# Fitting a minibinder to the helices of a MerR family regulator

The site on this MerR family transcriptional regulator from Alphaproteobacteria posed a mixed chemical problem. Acidic and amide side chains lined one stretch of helix, while leucines, valines, histidines and a phenylalanine formed the surface beside it. A 93-residue helical minibinder had to lie across both.

Target sequence: MFRLDIAEVARRSGLSPSTLRYYEKRGLIVSDGRHGLRRQYDDSVLTRLALVALGQRAGYSLEEIATLFRPQGGQLDVSREELRSQATNLRDQAQELLATADLLEHVAACTAPSHLECPRFQELLEDVLGTHLR

Starting binder: MAEEVIQIAEMIIDKIQEIMREYPEDLSEYQRRRLGEMITFLENLIELVKNYGDEISPEEFDGFFRVHLLFLRILSYMIAELKARKAARLAAQ

Computed backbone of the complex, before any changes:
């Protein structure tokens, strides 16, 4: 297993040492030893940092991302419940993205003079609200 | 146009409140927050239209109907998921 000090992790990730310390404090990365006074990280830390960046790019908070990396042995039932809750939250966010995509397709396809007059809009009103406008 | 925007907004608020009453054990933290934000937006929209409706162009009203369309699609997906969660929860009892 290859070990990196914080300066090398910073250089390879493009993140400042202060950002790396903050991420460690938040549980996003973990140091796994020391060489003298310097913290050491195994080389999997670079993969973790890449996953953090991908999650942030997808719109997730650092706290949401940390839930994926925080669980450790000894607290299995608590961490399992948190993981299931976060997975549900992520699925619910994805459904909203699907609704947004449906809106864009609707707008692109609609030729009616206004959305109020669009038959697809009226169908959605009935489907969701169970009634028609009077 | 102002009447229809307000009427649909009120119907969506009523539906959201119905969802919150019907699925109290199945709503996620994300869904609860989003439903509350949707109600707040719609209440602000109703007030805007009531106070300034004469100054709102037809194009702007059509934009509000697009927001209504988005919210209706969100609720459609949410209701389908909540029905499935409730059925699964009751089957496990």
């Amino acid at each position: 297993m290859f070990r990196l000090d914080i300066a090398e992790v910073a250089r390879r990730s493009g993140l400042s040492p202060s950002t790396l310390r903050y991420y460690e404090k938040r549980g996003l990365i973990v140091s796994d030893g020391r060489h003298g006074l310097r913290r050491q990280y195994d080389d999997s830390v670079l993969t973790r940092l890449a996953l953090v960046a991908l999650g942030q790019r997808a719109g997730y908070s650092l706290e949401e991302i940390a839930t994926l990396f925080r669980p450790q042995g000894g607290q299995l039932d608590v961490s399992r419940e948190e993981l299931r809750s976060q997975a549900t939250n992520l699925r619910d966010q994805a459904q909203e993205l699907l609704a947004t995509a449906d809106l864009l397709e609707h707008v692109a396809a609609c030729t009616a003079p206004s959305h109020l007059e669009c038959p697809r809009f009226q169908e959605l009103l009935e489907d969701v609200l169970g009634t028609h406008l009077r | 146009m102002a009447e229809e925007v307000i009427q649909i907004a009120e119907m969506i608020i009523d539906k959201i409140q119905e969802i919150m009453r019907e699925y109290p054990e199945d709503l996620s933290e994300y869904q609860r927050r989003r439903l509350g934000e949707m109600i707040t937006f719609l209440e602000n929209l109703i007030e805007l239209v009531k106070n300034y409706g004469d100054e709102i162009s037809p194009e702007e009203f059509d934009g509000f109907f697009r927001v209504h369309l988005l919210f209706l699609r969100i609720l459609s997906y949410m209701i389908a998921e909540l029905k499935a969660r409730k059925a699964a929860r009751l089957a496990a009892q």

All structures and effects described here were predicted by computation and judged at the binding interface, not measured. Each candidate carried one or more swaps and was compared with the parent, the best design up to that point.

## 1. R66F

R66, on the binder's third helix, lay against target V107 and H115. Given R66F, predicted binding rose, and this candidate became the parent. The phenylalanine kept both neighbours and added target L103. A nonpolar ring probably suited this largely hydrophobic patch better than a charged side chain did.

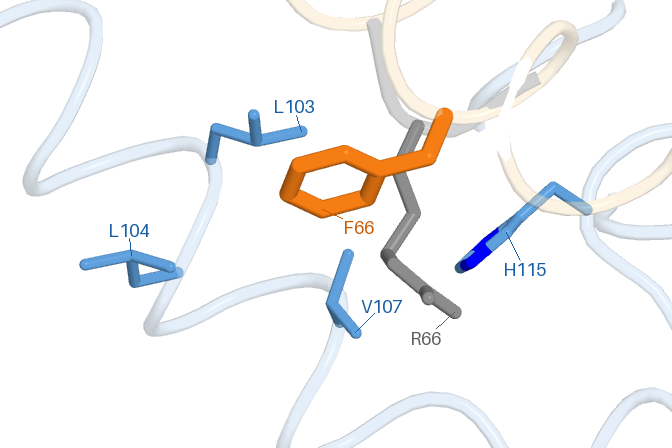
R66F beside target L103, V107 and H115, with the old side chain in gray, the new one in orange and target residues in blue. Here and below, any dashes link polar atoms that lie close in one sampled model; a bond that most other predictions lack is treated as absent in the text.

## 2. L69W/E81T

On the binder's third helix, L69 touched target L103, F121 and L124, and E81 touched target Q95. In the model, L69W/E81T left the binder holding the target far more tightly, and both swaps were carried forward.

The tryptophan gave up target L124 but added H106, V107, H115, C118 and R120, while the threonine hydrogen-bonded to Q95. The broad indole ring plausibly buried more surface, although neither swap was made alone, so the credit could not be divided.

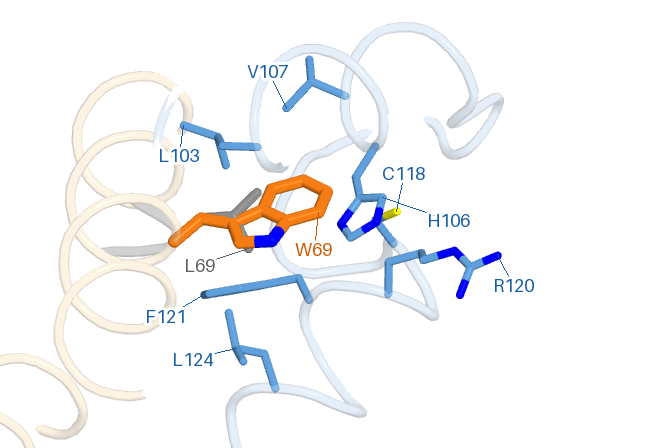
L69W among target L103, H106, V107, C118, R120 and F121.

## 3. R73Q

Binder R73, a helical turn beyond W69, touched target A99 and L124 and formed a salt bridge with D102. R73Q was expected to improve binding, and it joined the parent. Glutamine kept the nonpolar neighbours and lost the salt bridge, so the contacts did not explain the gain. Possibly the bridge had not repaid the cost of partly burying an arginine.

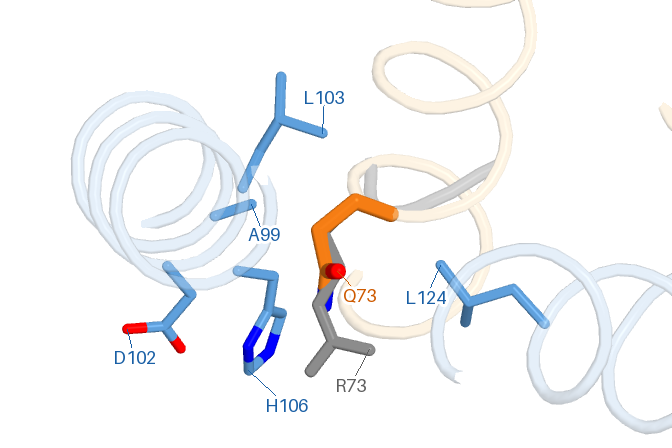
R73Q near target A99, D102 and L124.

## 4. M11Q

M11, on the binder's first helix, rested against target L129 and T131. With M11Q, computed binding stayed about level, and the parent was kept. Glutamine retained both contacts and added a hydrogen bond to T131. Such a bond often just replaces one made with water, which may be why it brought no clear benefit.

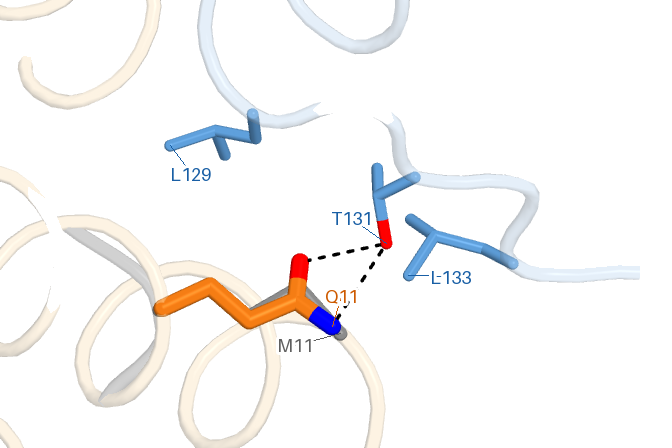
M11Q beside target L129, T131 and L133.

## 5. Y77S

Y77, on the binder's third helix, lay over target Q95 and A99 and hydrogen-bonded to D102. Y77S left the modelled binder attached about as tightly, so the parent stood. Serine replaced those contacts with a hydrogen bond to target Q95. Either the ring had contributed little or the new bond made up for it.

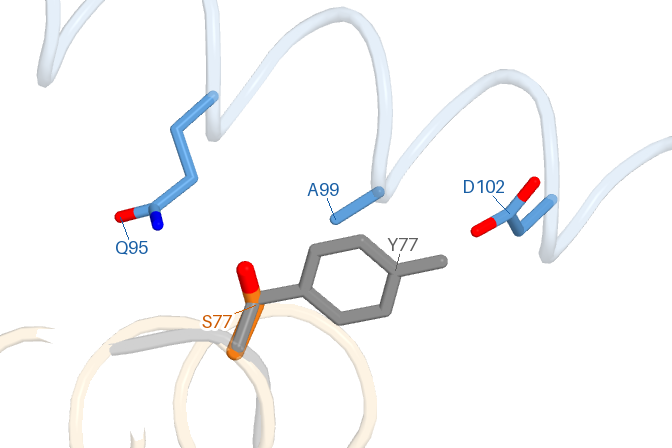
Y77S near target Q95, A99 and D102.

## 6. L72H/M78A

On the binder's third helix, L72 nestled among target F121, L124, L125, V128 and L129, whereas M78 only grazed target Q95. L72H/M78A was expected to weaken binding greatly and was set aside.

Histidine kept only target L124, and binder I12 and K15 lost contact with target L129. The alanine made a backbone hydrogen bond to Q95. A polar ring in a hydrophobic cluster was the likelier cause, though the swaps were not separated.

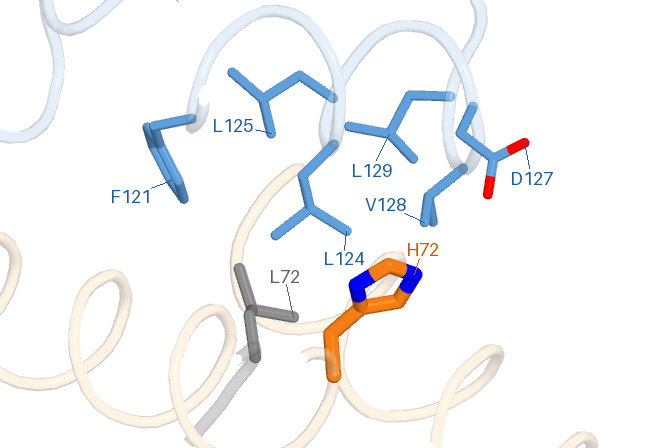
L72H among target F121, L124, L125, V128 and L129.

## 7. Q73E

The parent's Q73 touched target A99 and L124. Given Q73E, predicted binding held roughly steady, and glutamine stayed. Glutamate met target L103 and L124 and formed a salt bridge with R120, but it also sat near the negatively charged D102. Attraction and repulsion may have cancelled.

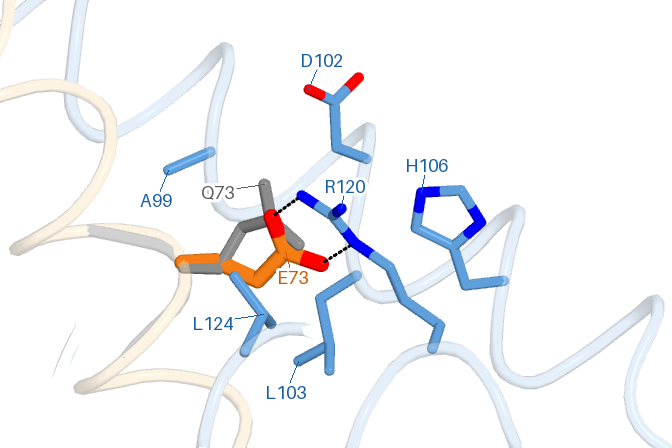
Q73E with target D102, L103, R120 and L124.

## 8. L72Y/Q73V

Binder L72 sat in the target's hydrophobic cluster between F121 and L129, and binder Q73 met target A99 and L124. L72Y/Q73V left the binder far less tightly bound in the prediction, and the parent was retained.

Tyrosine reached only target L124, valine touched only A99, and binder H68 lost target F121. The bulky, hydroxyl-bearing ring probably fitted the cluster poorly, but valine, which is less suited to helices, could have contributed.

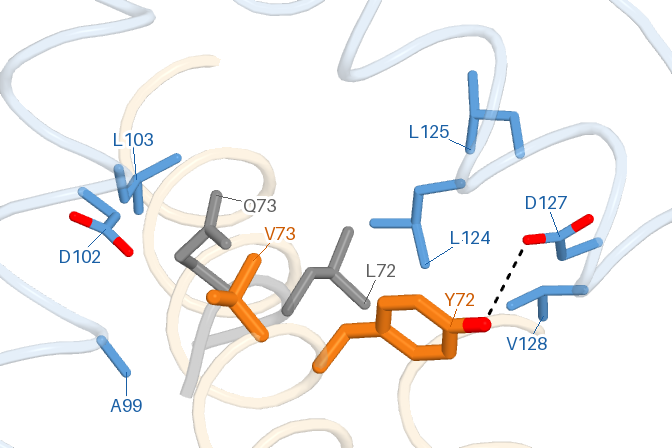
L72Y/Q73V near target A99, L124, L125 and V128.

## 9. K83R

K83, late in the binder's third helix, had no lasting contact with the target. K83R was expected to leave binding essentially as it was, and it was not adopted. Arginine found no steady partner either, so exchanging one positive side chain for another presumably left the interface undisturbed.

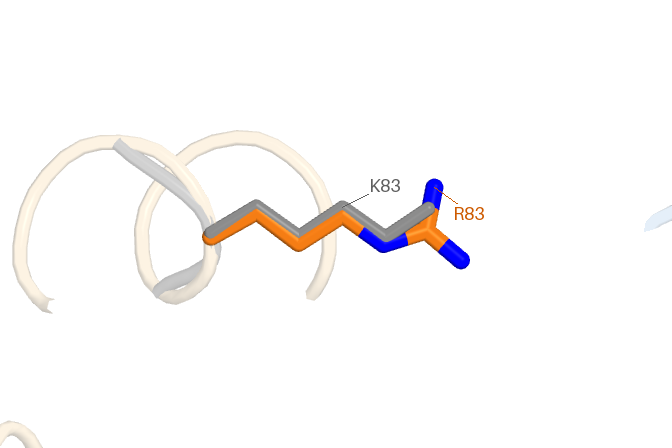
K83R, with no target residue close enough to be drawn.

## 10. Y30N/R33K

Y30, on the binder's second helix, lay along target N89, D92 and Q93, with a hydrogen bond to E96 and a backbone hydrogen bond to N89. Binder R33 had no regular partner on the target. With Y30N/R33K, modelled binding dropped, and the parent remained.

Asparagine touched only target N89, without either hydrogen bond, and lysine stayed out of contact. Losing the tyrosine's reach along this polar stretch was the more plausible cause, though it was not tested alone.

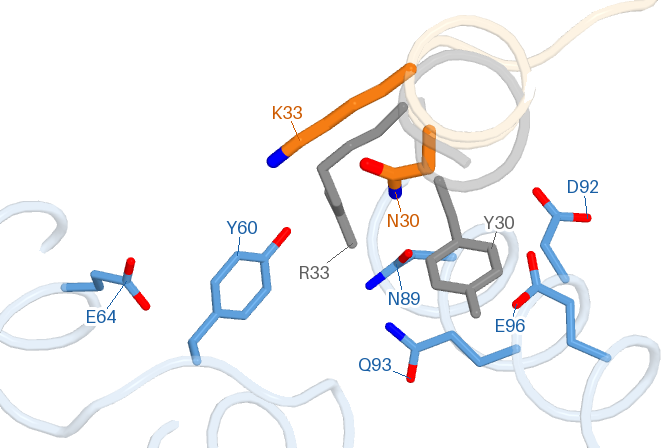
Y30N/R33K with target N89, D92, Q93 and E96.

## 11. L72F

Binder L72, surrounded by target F121, L124, L125, V128 and L129, was now changed by itself. L72F left the binder less tightly bound in the model, so leucine stayed.

Phenylalanine kept all those neighbours, yet binder I8, I12 and F65 lost target L125, L129 and F121, respectively. Despite some new contacts elsewhere, the larger ring seemed to disturb the surrounding fit, suggesting that shape mattered here as well as hydrophobicity.

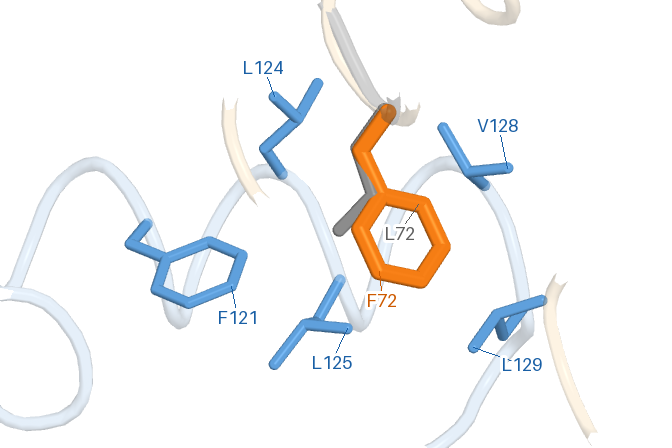
L72F among target F121, L124, L125, V128 and L129.

## 12. F65V

F65, on the binder's third helix, leaned on target L116 and F121. F65V was expected to leave binding about the same, and the parent was unchanged. Valine kept both contacts and added target H115, while binder I8 reached target F121. A smaller nonpolar side chain apparently sufficed.

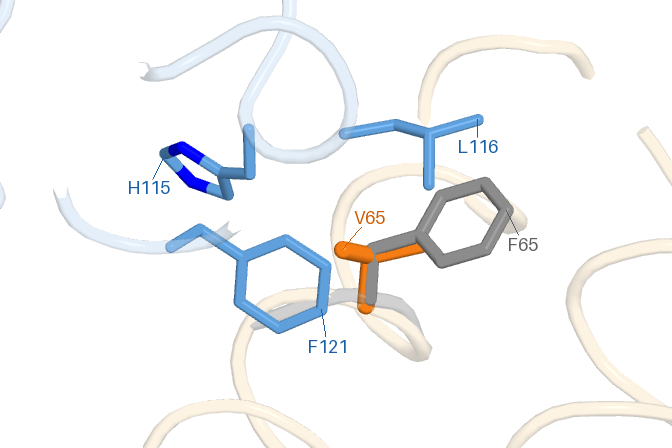
F65V beside target H115, L116 and F121.

## 13. W69F

Binder W69 spanned target L103, H106, V107, H115, C118, R120 and F121. Given W69F, computed binding stayed about level, and tryptophan was kept. Phenylalanine lost the histidines but picked up target L124. Either aromatic ring seemed able to cover enough of this patch.

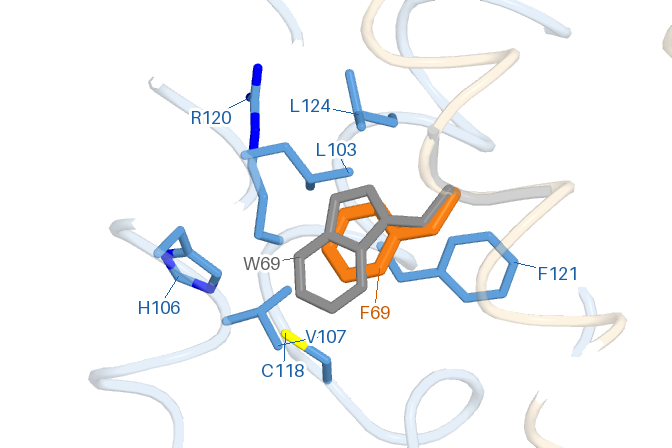
W69F among target L103, V107, C118, R120, F121 and L124.

## 14. W69F/Y77S

Binder W69 covered the patch around target V107 and F121, while binder Y77 met target Q95, A99 and D102. Together, W69F/Y77S left the predicted complex about as tight, and the parent stood.

Phenylalanine this time reached all the tryptophan's neighbours plus target L124. Serine hydrogen-bonded to target Q95, while binder T81 lost its own bond there. As each swap had also been neutral alone, neither larger side chain appeared to have been covering for loss of the other.

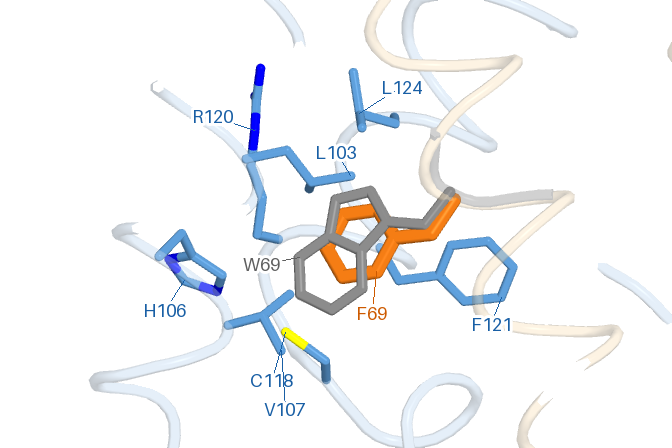
W69F with target L103, H106, V107, F121 and L124.

## 15. S28R

S28, in the loop before the binder's second helix, hydrogen-bonded to target D92. S28R was expected to weaken binding and was not kept. Arginine lay against target T88 instead of pairing with D92, and binder Y30 no longer rested against target N89. The short serine probably placed its hydroxyl where the long arginine could not place its charge.

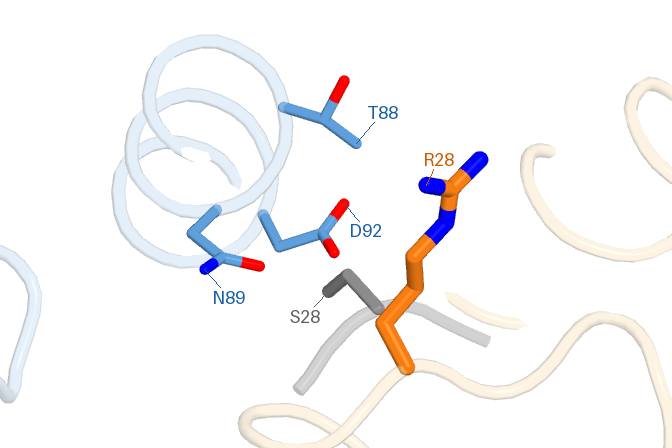
S28R near target T88, N89 and D92.

## 16. S76F

S76, on the binder's third helix, only brushed target L124 and V128. With S76F, predicted binding was little changed, so serine remained. Phenylalanine settled against target L124, D127 and V128. The added contact brought no clear gain, perhaps because covering the charged aspartate offset the nonpolar burial.

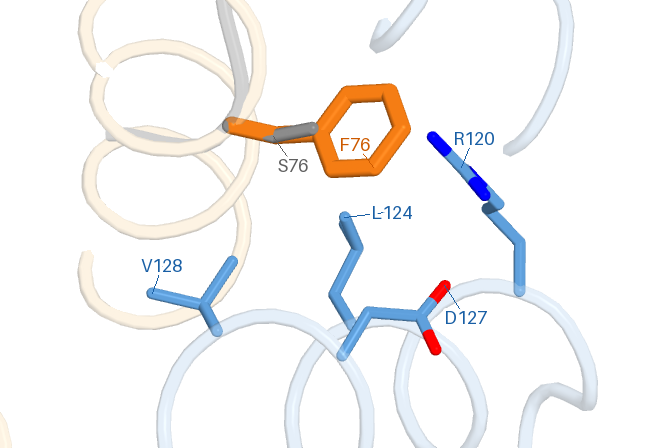
S76F beside target L124, D127 and V128.

## 17. M11L/R34W

Binder M11 touched target L129 and T131, and R34, on the binder's second helix, formed a salt bridge with target E96. M11L/R34W left the modelled binder less tightly attached, and neither swap was taken up.

Leucine kept the methionine's partners, whereas tryptophan touched E96 without any charge pairing. The lost salt bridge was the likelier explanation, especially as binder position 11 had tolerated glutamine, but neither swap was isolated.

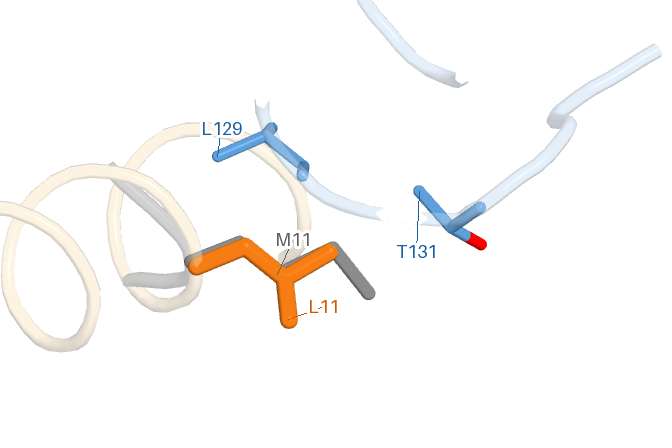
M11L beside target L129 and T131.

## What this target wants from a binder

The best design overall was candidate 3, carrying R66F/L69W/R73Q/E81T. It was predicted to bind far better than the starting design, and its interface was modelled with confidence.

Final binder: MAEEVIQIAEMIIDKIQEIMREYPEDLSEYQRRRLGEMITFLENLIELVKNYGDEISPEEFDGFFFVHWLFLQILSYMIATLKARKAARLAAQ

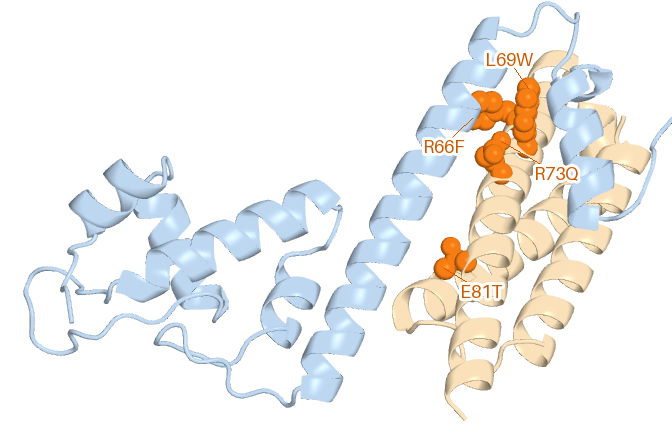
The whole final complex, with the target in pale blue, the binder in pale orange and side chains that differ from the start as orange spheres.

The predictions favored a nonpolar face on the binder's third helix, with phenylalanine at 66 against target L103 and V107, and tryptophan or phenylalanine at 69 beside it. At binder position 72 they favored leucine, seated in the cluster around target L125. Every candidate that replaced it fared worse, so larger or polar rings there were best avoided.

At binder position 73, glutamine was preferred to arginine, and glutamate did about as well as glutamine. Binder T81 offered a hydrogen bond to target Q95, but its separate value remained unknown.

Along the acidic stretch, the predictions favored keeping well-placed polar partners: binder S28 for target D92 and, on the evidence of paired swaps, binder Y30 and R34 for target E96. Binder positions 11, 65, 76, 77 and 83 accepted individual swaps without clear gain. Overall, the predictions favored aromatic cover on the central patch, a snug leucine next to it and intact pairing with those acids, while extra contacts alone did not guarantee tighter computed binding.